# Designing a minibinder against a DUF7700 protein

The target was a DUF7700 domain-containing protein from Myxococcia.

Target sequence: MAETVYTVAPIPPDPEHTTYVDAGSVSFGIEYRLLDDAQLAANYQGADMDEIRGALQDKQVQEVEDNGISIHVIAKVDGHEYLRFDCFENGPHYHYIEPSGEKQTIVDYDEGALGDMVEWTIDQLRTRLAEMLERAGGATIAASLESARIEIGLTELAGLIDESRTRLAAERRRS

Starting minibinder: QRKKSRHELRRELVEQVEELERALDEAGDDEDDDDARLRRAMIKYVKFLLQNGVSLAYAEAIVNVIKQ

The two are predicted to dock like this:
């Protein structure tokens, strides 16, 4: 999978839409996201946003919608989000986010090669969490992981994901 | 036209945004140039979108507007 490096951190998790699971030295977060033009404008918070949207409408730029879940890995000791897995329908990808806040790496996810991203993410967190944390600059966090606490946390996380997928499927049928 | 991979498109968009920003910086600031101000605003917005993993097709469409 191919990677792109940015010199800034991503937007933090939305606390109103994120549920956290205790996994020892880290917490796992699950966040439900709908990214459409209105949501993007609200999160941008730039004073010029109305003018930008007007210009895009004048040029007939197609409105966009992408949704899915984000899975977050946050270390308790520093409160920093080291890893984020954006399991989106149209643009699945994941992040390594360095604690300085000045560097992140985005990896585009290939569903054709790797299958369902949620299942892949749970497997990565079970088998490669320490390695991924080290890559994100969290070697001390990786050294502090407790396997039994990680497995309990992943079981709970998987359950929350299943509940949310069921709710979303029911909501889409009522639409 | 060969279909680009998501990675190729992301890298190209990042490079184009940086080039567009440099070009505006070299032209200097003119507070009364509404077109330049709007282009700078749109560049900032595209950077925000790319940093947050937004659909690359949407980001590409906006970059094309800036280039016009």
């Amino acid at each position: 999978m191919a990677e792109t490096v940015y010199t800034v951190a991503p937007i933090p998790p939305d606390p109103e839409h994120t549920t956290y699971v205790d996994a020892g030295s880290v917490s796992f977060g699950i966040e439900y996201r709908l990214l459409d033009d209105a949501q993007l404008a609200a999160n941008y918070q730039g004073a010029d946003m109305d003018e930008i949207r007007g210009a895009l409408q004048d040029k007939q730029v197609q409105e966009v919608e992408d949704n899915g879940i984000s899975i977050h890995v946050i270390a308790k000791v520093d409160g920093h989000e080291y890893l984020r897995f954006d399991c989106f329908e149209n643009g699945p990808h994941y992040h390594y986010i360095e604690p300085s806040g000045e560097k992140q790496t985005i990896v585009d996810y290939d569903e054709g090669a790797l299958g369902d991203m949620v299942e892949w993410t749970i497997d990565q967190l079970r088998t490669r969490l320490a390695e991924m944390l080290e890559r994100a600059g969290g070697a001390t966090i990786a050294a502090s992981l407790e396997s039994a606490r990680i497995e309990i946390g992943l079981t709970e996380l998987a359950g929350l994901i299943d509940e949310s997928r069921t709710r979303l499927a029911a909501e889409r049928r009522r639409s | 036209q060969r279909k680009k991979s998501r990675h190729e498109l992301r890298r190209e968009l990042v490079e184009q945004v940086e080039e567009l920003e440099r070009a505006l910086d070299e032209a200097g600031d003119d507070e009364d140039d509404d077109d330049a101000r709007l282009r700078r605003a749109m560049i900032k917005y595209v950077k925000f979108l790319l940093q947050n993993g937004v659909s690359l097709a949407y980001a590409e469409a906006i970059v094309n507007v800036i280039k016009q």

Every structure and binding effect described here was computed, not measured.

## The first two helices

The first trial changed binder Arg10 to Tyr, Tyr45 to Glu and Leu49 to Val. Think of this set as a large predicted downgrade to binding. The variant could not be placed reliably on the target. Arg10 had formed a salt bridge with target Asp108, which tyrosine cannot do, and Tyr45 had rested against target Tyr44, Met49 and Ile52, an oily setting for a charged glutamate. Either loss could have mattered.

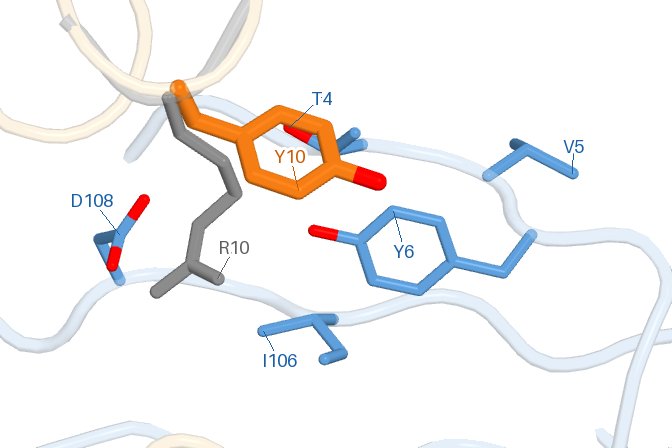
Arg10 to Tyr, laid onto the earlier pose near target Tyr6 and Asp108, with the old side chain gray, the new one orange and target residues blue. In every panel, a dashed line is a polar contact in that particular model; only those that persist from model to model count as bonds in the text.

The second trial combined Arg10 to Gln, Phe48 to Met and Leu49 to Val. In the modelling, these appeared to compromise binding. Gln10 kept a hydrogen bond to target Tyr6 but lost the salt bridge. Met48 gave up the phenyl ring's contacts with target Ile11, Asn43 and Tyr44, and joined Val49 against target Leu40.

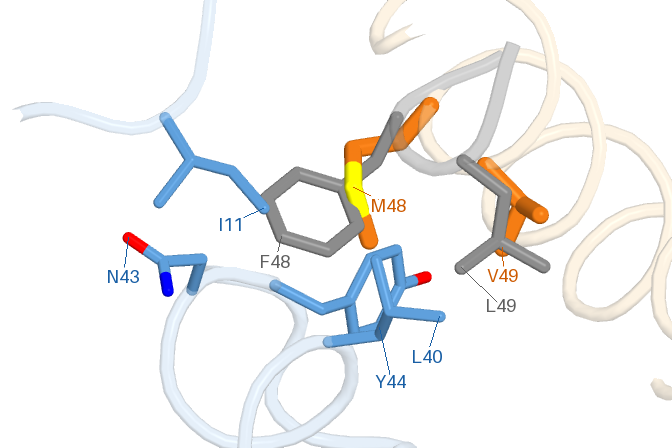
Phe48 to Met and Leu49 to Val, with target Ile11, Leu40, Asn43 and Tyr44.

Next came Ala41 to Val and Lys44 to Asn, both in the second helix, which were predicted to make the binder a looser partner. Val41 still met target Ile52 but lost alanine's contact with target Asp48, perhaps because a branched side chain fitted less well. Binder position 44 only grazed target Tyr44 before and after.

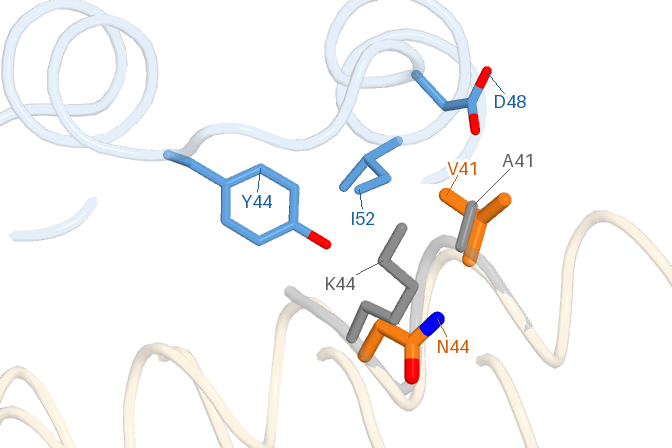
Ala41 to Val and Lys44 to Asn, with target Tyr44, Asp48 and Ile52.

Another trial on that helix changed Leu38 to Val, Ala41 to Pro and Phe48 to Met. This was a computed downgrade, and no dependable pose emerged. Leu38 had lain against target Glu51 and Ile52, and valine has less reach. Proline may also have distorted the helix, since it lacks the backbone hydrogen that helical bonding needs.

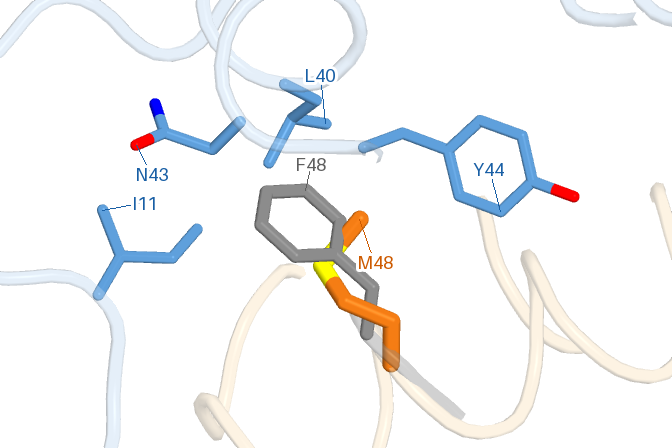
Phe48 to Met, with target Ile11, Leu40, Asn43 and Tyr44.

## Around the target's N-terminal strand

Changing Arg11 to His and Leu50 to Val appeared, in the predictions, to weaken binding. Binder position 11 had no lasting target contact either way, and Val50 kept leucine's packing and backbone hydrogen bond with target Tyr6. The contacts offered little explanation.

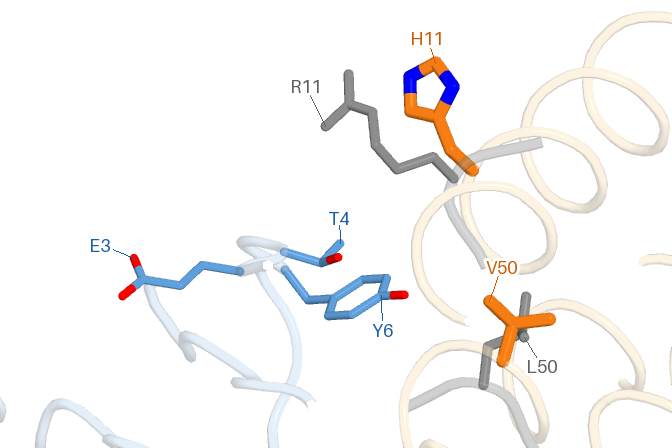
Leu50 to Val and Arg11 to His, with target Glu3, Thr4 and Tyr6.

With Leu50 to Ile and Ile62 to Leu, the target was predicted to find the binder a much looser partner. The model gave no trustworthy complex. The original residues had touched target Tyr6 and Leu56, respectively. Both substitutions only moved a branch point, so side-chain shape may have mattered, at the interface or within the binder's fold.

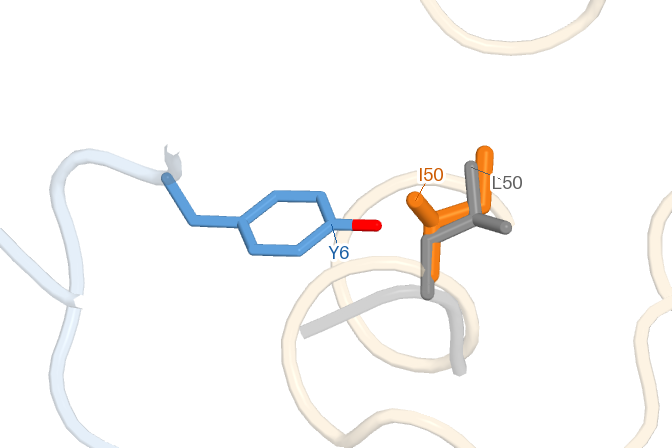
Leu50 to Ile, with target Tyr6.

The next trial changed His7 to Tyr and Val14 to Asp in the first helix. Think of the pair as a predicted upgrade. Tyr7 kept histidine's contacts with target Ala2 and Glu3 and extended to target Met1, hydrogen-bonding to its backbone. Asp14 stayed against target Tyr6 and added a hydrogen bond that valine's side chain could not make, although binder Leu50 lost its backbone bond to that tyrosine. Either new polar contact could have helped. This variant became the incumbent, carrying both substitutions forward.

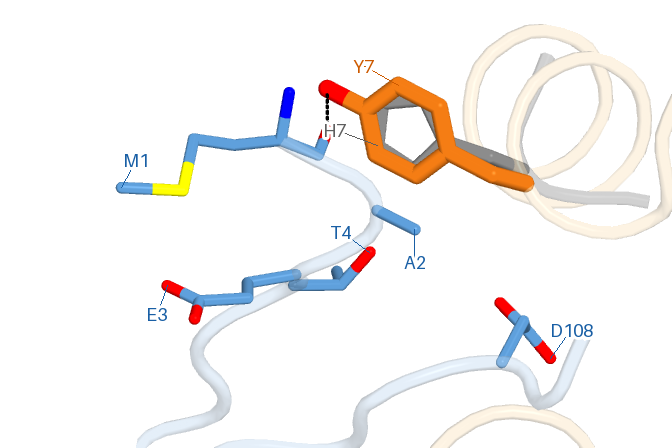
His7 to Tyr, with target Met1, Ala2 and Glu3.

Lys44 to Ala and Leu50 to Tyr followed, and the calculations suggested that they compromised binding. Tyr50 sat against target Tyr6, which leucine had by then only brushed, but Ala44 largely lost the contact that lysine made with target Tyr44 in the incumbent. Binder Arg6 also lost its hold on target Pro92 and Tyr109.

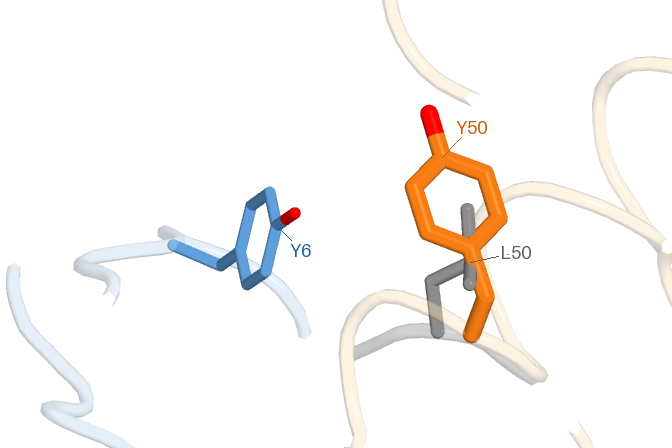
Leu50 to Tyr, with target Tyr6.

## The first helix and the target's Asp108 region

Changing Arg6 to Leu and Tyr7 to Gly was expected to leave a looser partner. Arg6 had hydrogen-bonded to the backbone of target Asn90 and Tyr109 and paired with target Glu111. Leucine merely leaned on target Gly91 and Asp108. Gly7 lost the ring's grip on the target's N-terminus, and glycine also tends to destabilize helices.

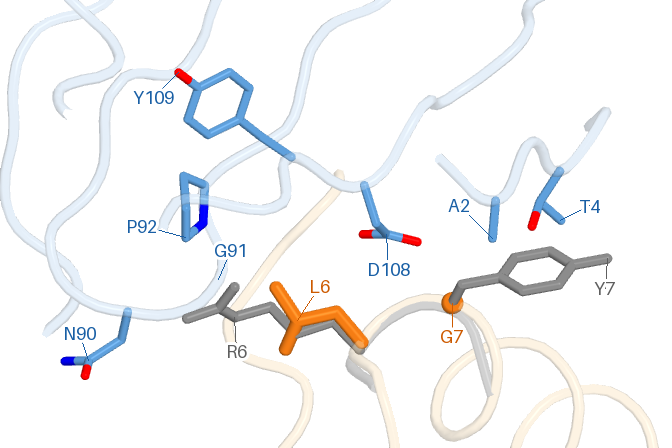
Arg6 to Leu and Tyr7 to Gly, with target Ala2, Asn90, Gly91, Asp108 and Tyr109.

Arg10 to Tyr was then paired with Lys44 to Arg, for a large predicted downgrade. Tyr10 scarcely reached target Tyr6, forfeiting both the hydrogen bond there and the salt bridge to target Asp108. Arg44 traded contact with target Tyr44 for a salt bridge to target Asp48, which evidently could not rescue the variant.

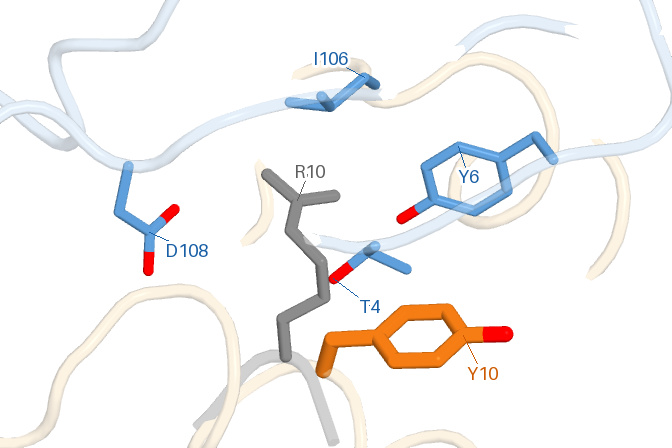
Arg10 to Tyr, with target Thr4, Tyr6, Ile106 and Asp108.

## Across the target's helices and strands

The next trial changed Tyr45 to Phe, Val54 to Ile and Ala61 to Arg. According to the modelling, the trio appeared to boost binding. Phe45 kept its contacts with target Tyr44, Met49 and Ile52 and added target Leu40, so shedding the hydroxyl may have suited this hydrophobic patch. Ile54, in a binder loop, touched target Leu40 as valine had. On the third helix, where alanine had only skimmed target Val61, Arg61 lay along target Val61 and Gln62 and hydrogen-bonded to the latter's backbone. No substitution was tested alone, and all three passed into the new incumbent.

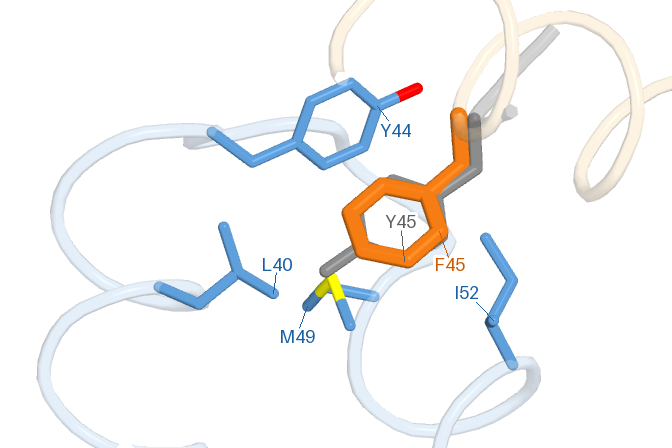
Tyr45 to Phe, with target Leu40, Tyr44, Met49 and Ile52.

With Arg10 to Leu, Leu38 to Asn and Gln51 to Trp built in, the binder was predicted to be a far looser partner. Its placement on the target became uncertain. Leucine could not replace arginine's polar bonds, and asparagine was a poor stand-in for the leucine against target Glu51 and Ala55. Tryptophan may have crowded the site where Gln51 had met target Tyr6, Val8 and Gln104.

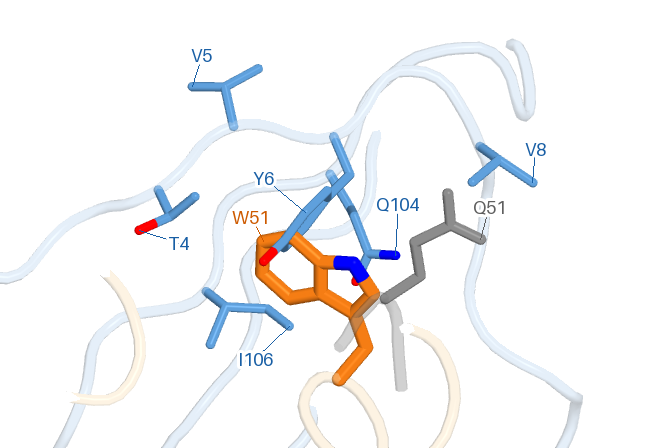
Gln51 to Trp, laid onto the earlier pose near target Tyr6, Val8 and Gln104.

Think of the following trial, Arg10 to Asn, Asp14 to Tyr and Phe45 to Met, as a steep computed downgrade. Asn10 still hydrogen-bonded to target Tyr6 but lost the salt bridge, while Tyr14 touched that tyrosine without aspartate's hydrogen bond. Met45 retained phenylalanine's neighbors, which pointed suspicion toward the first helix. Every replacement of Arg10 had removed its charge and accompanied a setback, though always alongside other substitutions.

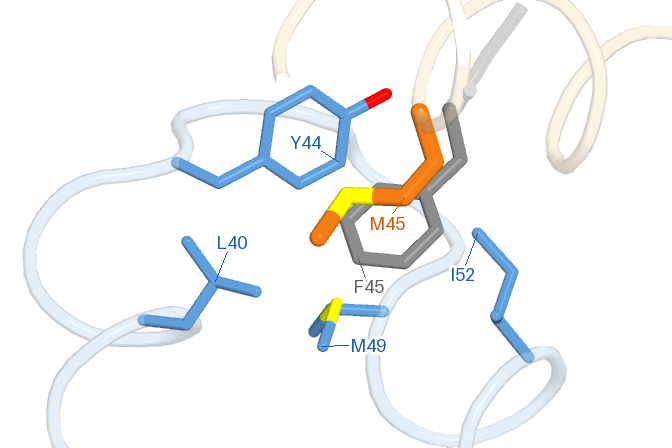
Phe45 to Met, with target Leu40, Tyr44, Met49 and Ile52.

Met42 to Trp and Lys44 to Asn appeared to compromise modelled binding severely. Trp42 added target Leu56 to methionine's contact with target Ile52, and binder position 44 remained marginal. However, binder Leu38 lost target Ala55, Phe45 lost target Leu40 and Tyr58 lost target Glu63. The bulky indole may have displaced the surrounding packing, although Asn44 had also featured in an earlier decline.

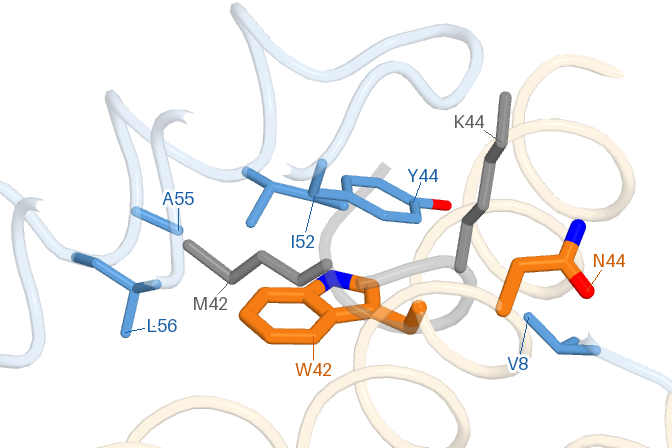
Met42 to Trp and Lys44 to Asn, with target Tyr44, Ile52, Ala55 and Leu56.

## The target's loops

With Arg6 to Gln and Arg61 to Ser, the target was predicted to find the binder an essentially unchanged partner. Gln6 lost the salt bridge to target Glu111 but found new backbone hydrogen bonds at target Gly91 and Pro92. Ser61 lost target Gln62 and barely reached target Val61. Neither arginine therefore seemed essential, and the new bonds may have offset the losses. The incumbent stayed.

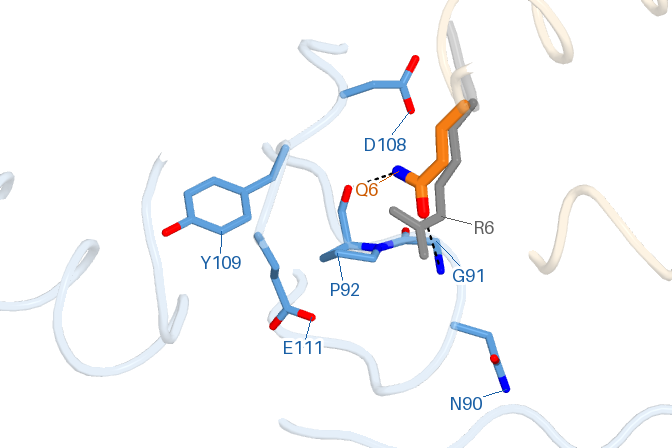
Arg6 to Gln, with target Asn90, Gly91, Pro92, Asp108, Tyr109 and Glu111.

## What the predictions favor

The best design carried His7 to Tyr, Val14 to Asp, Tyr45 to Phe, Val54 to Ile and Ala61 to Arg. Its interface was confidently modelled, and its predicted binding was far better than the starting design's.

Final minibinder: QRKKSRYELRRELDEQVEELERALDEAGDDEDDDDARLRRAMIKFVKFLLQNGISLAYAERIVNVIKQ

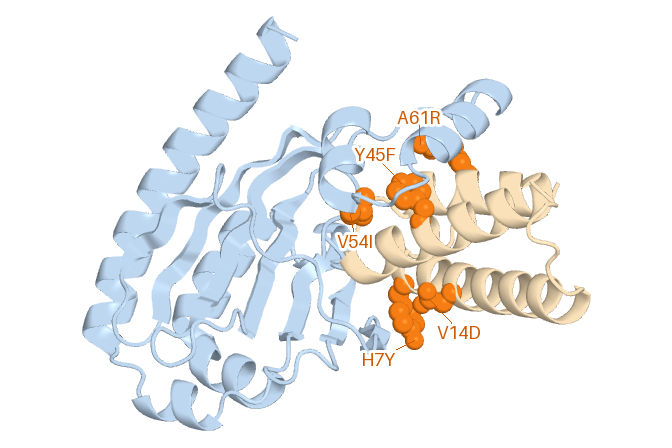
The final complex, with the target pale blue, the binder pale orange and side chains that differ from the start as orange spheres.

On the binder's first helix, the predictions favor polar recognition: Arg10 linking target Tyr6 and Asp108, Asp14 bonding to target Tyr6, and Tyr7 covering the target's N-terminus. Binder position 6 seems to suit a hydrogen-bond donor, either arginine or glutamine.

Against target Leu40, Tyr44, Met49, Ile52 and Leu56, they favor closely fitted hydrophobic side chains: binder Phe45 and Phe48, supported by Met42, Leu49, Ile54 and Ile62, with Leu38 and a small Ala41 alongside. Binder position 61 looks more forgiving.

Since substitutions always came in groups, the cautions are inferences. The predictions argue against removing the charge at binder position 10, adding charge at 45, putting tryptophan at 42 or 51, or placing glycine or proline in the contacting helices. They also favor leaving binder Lys44 and Leu50 alone, despite their sparse contacts.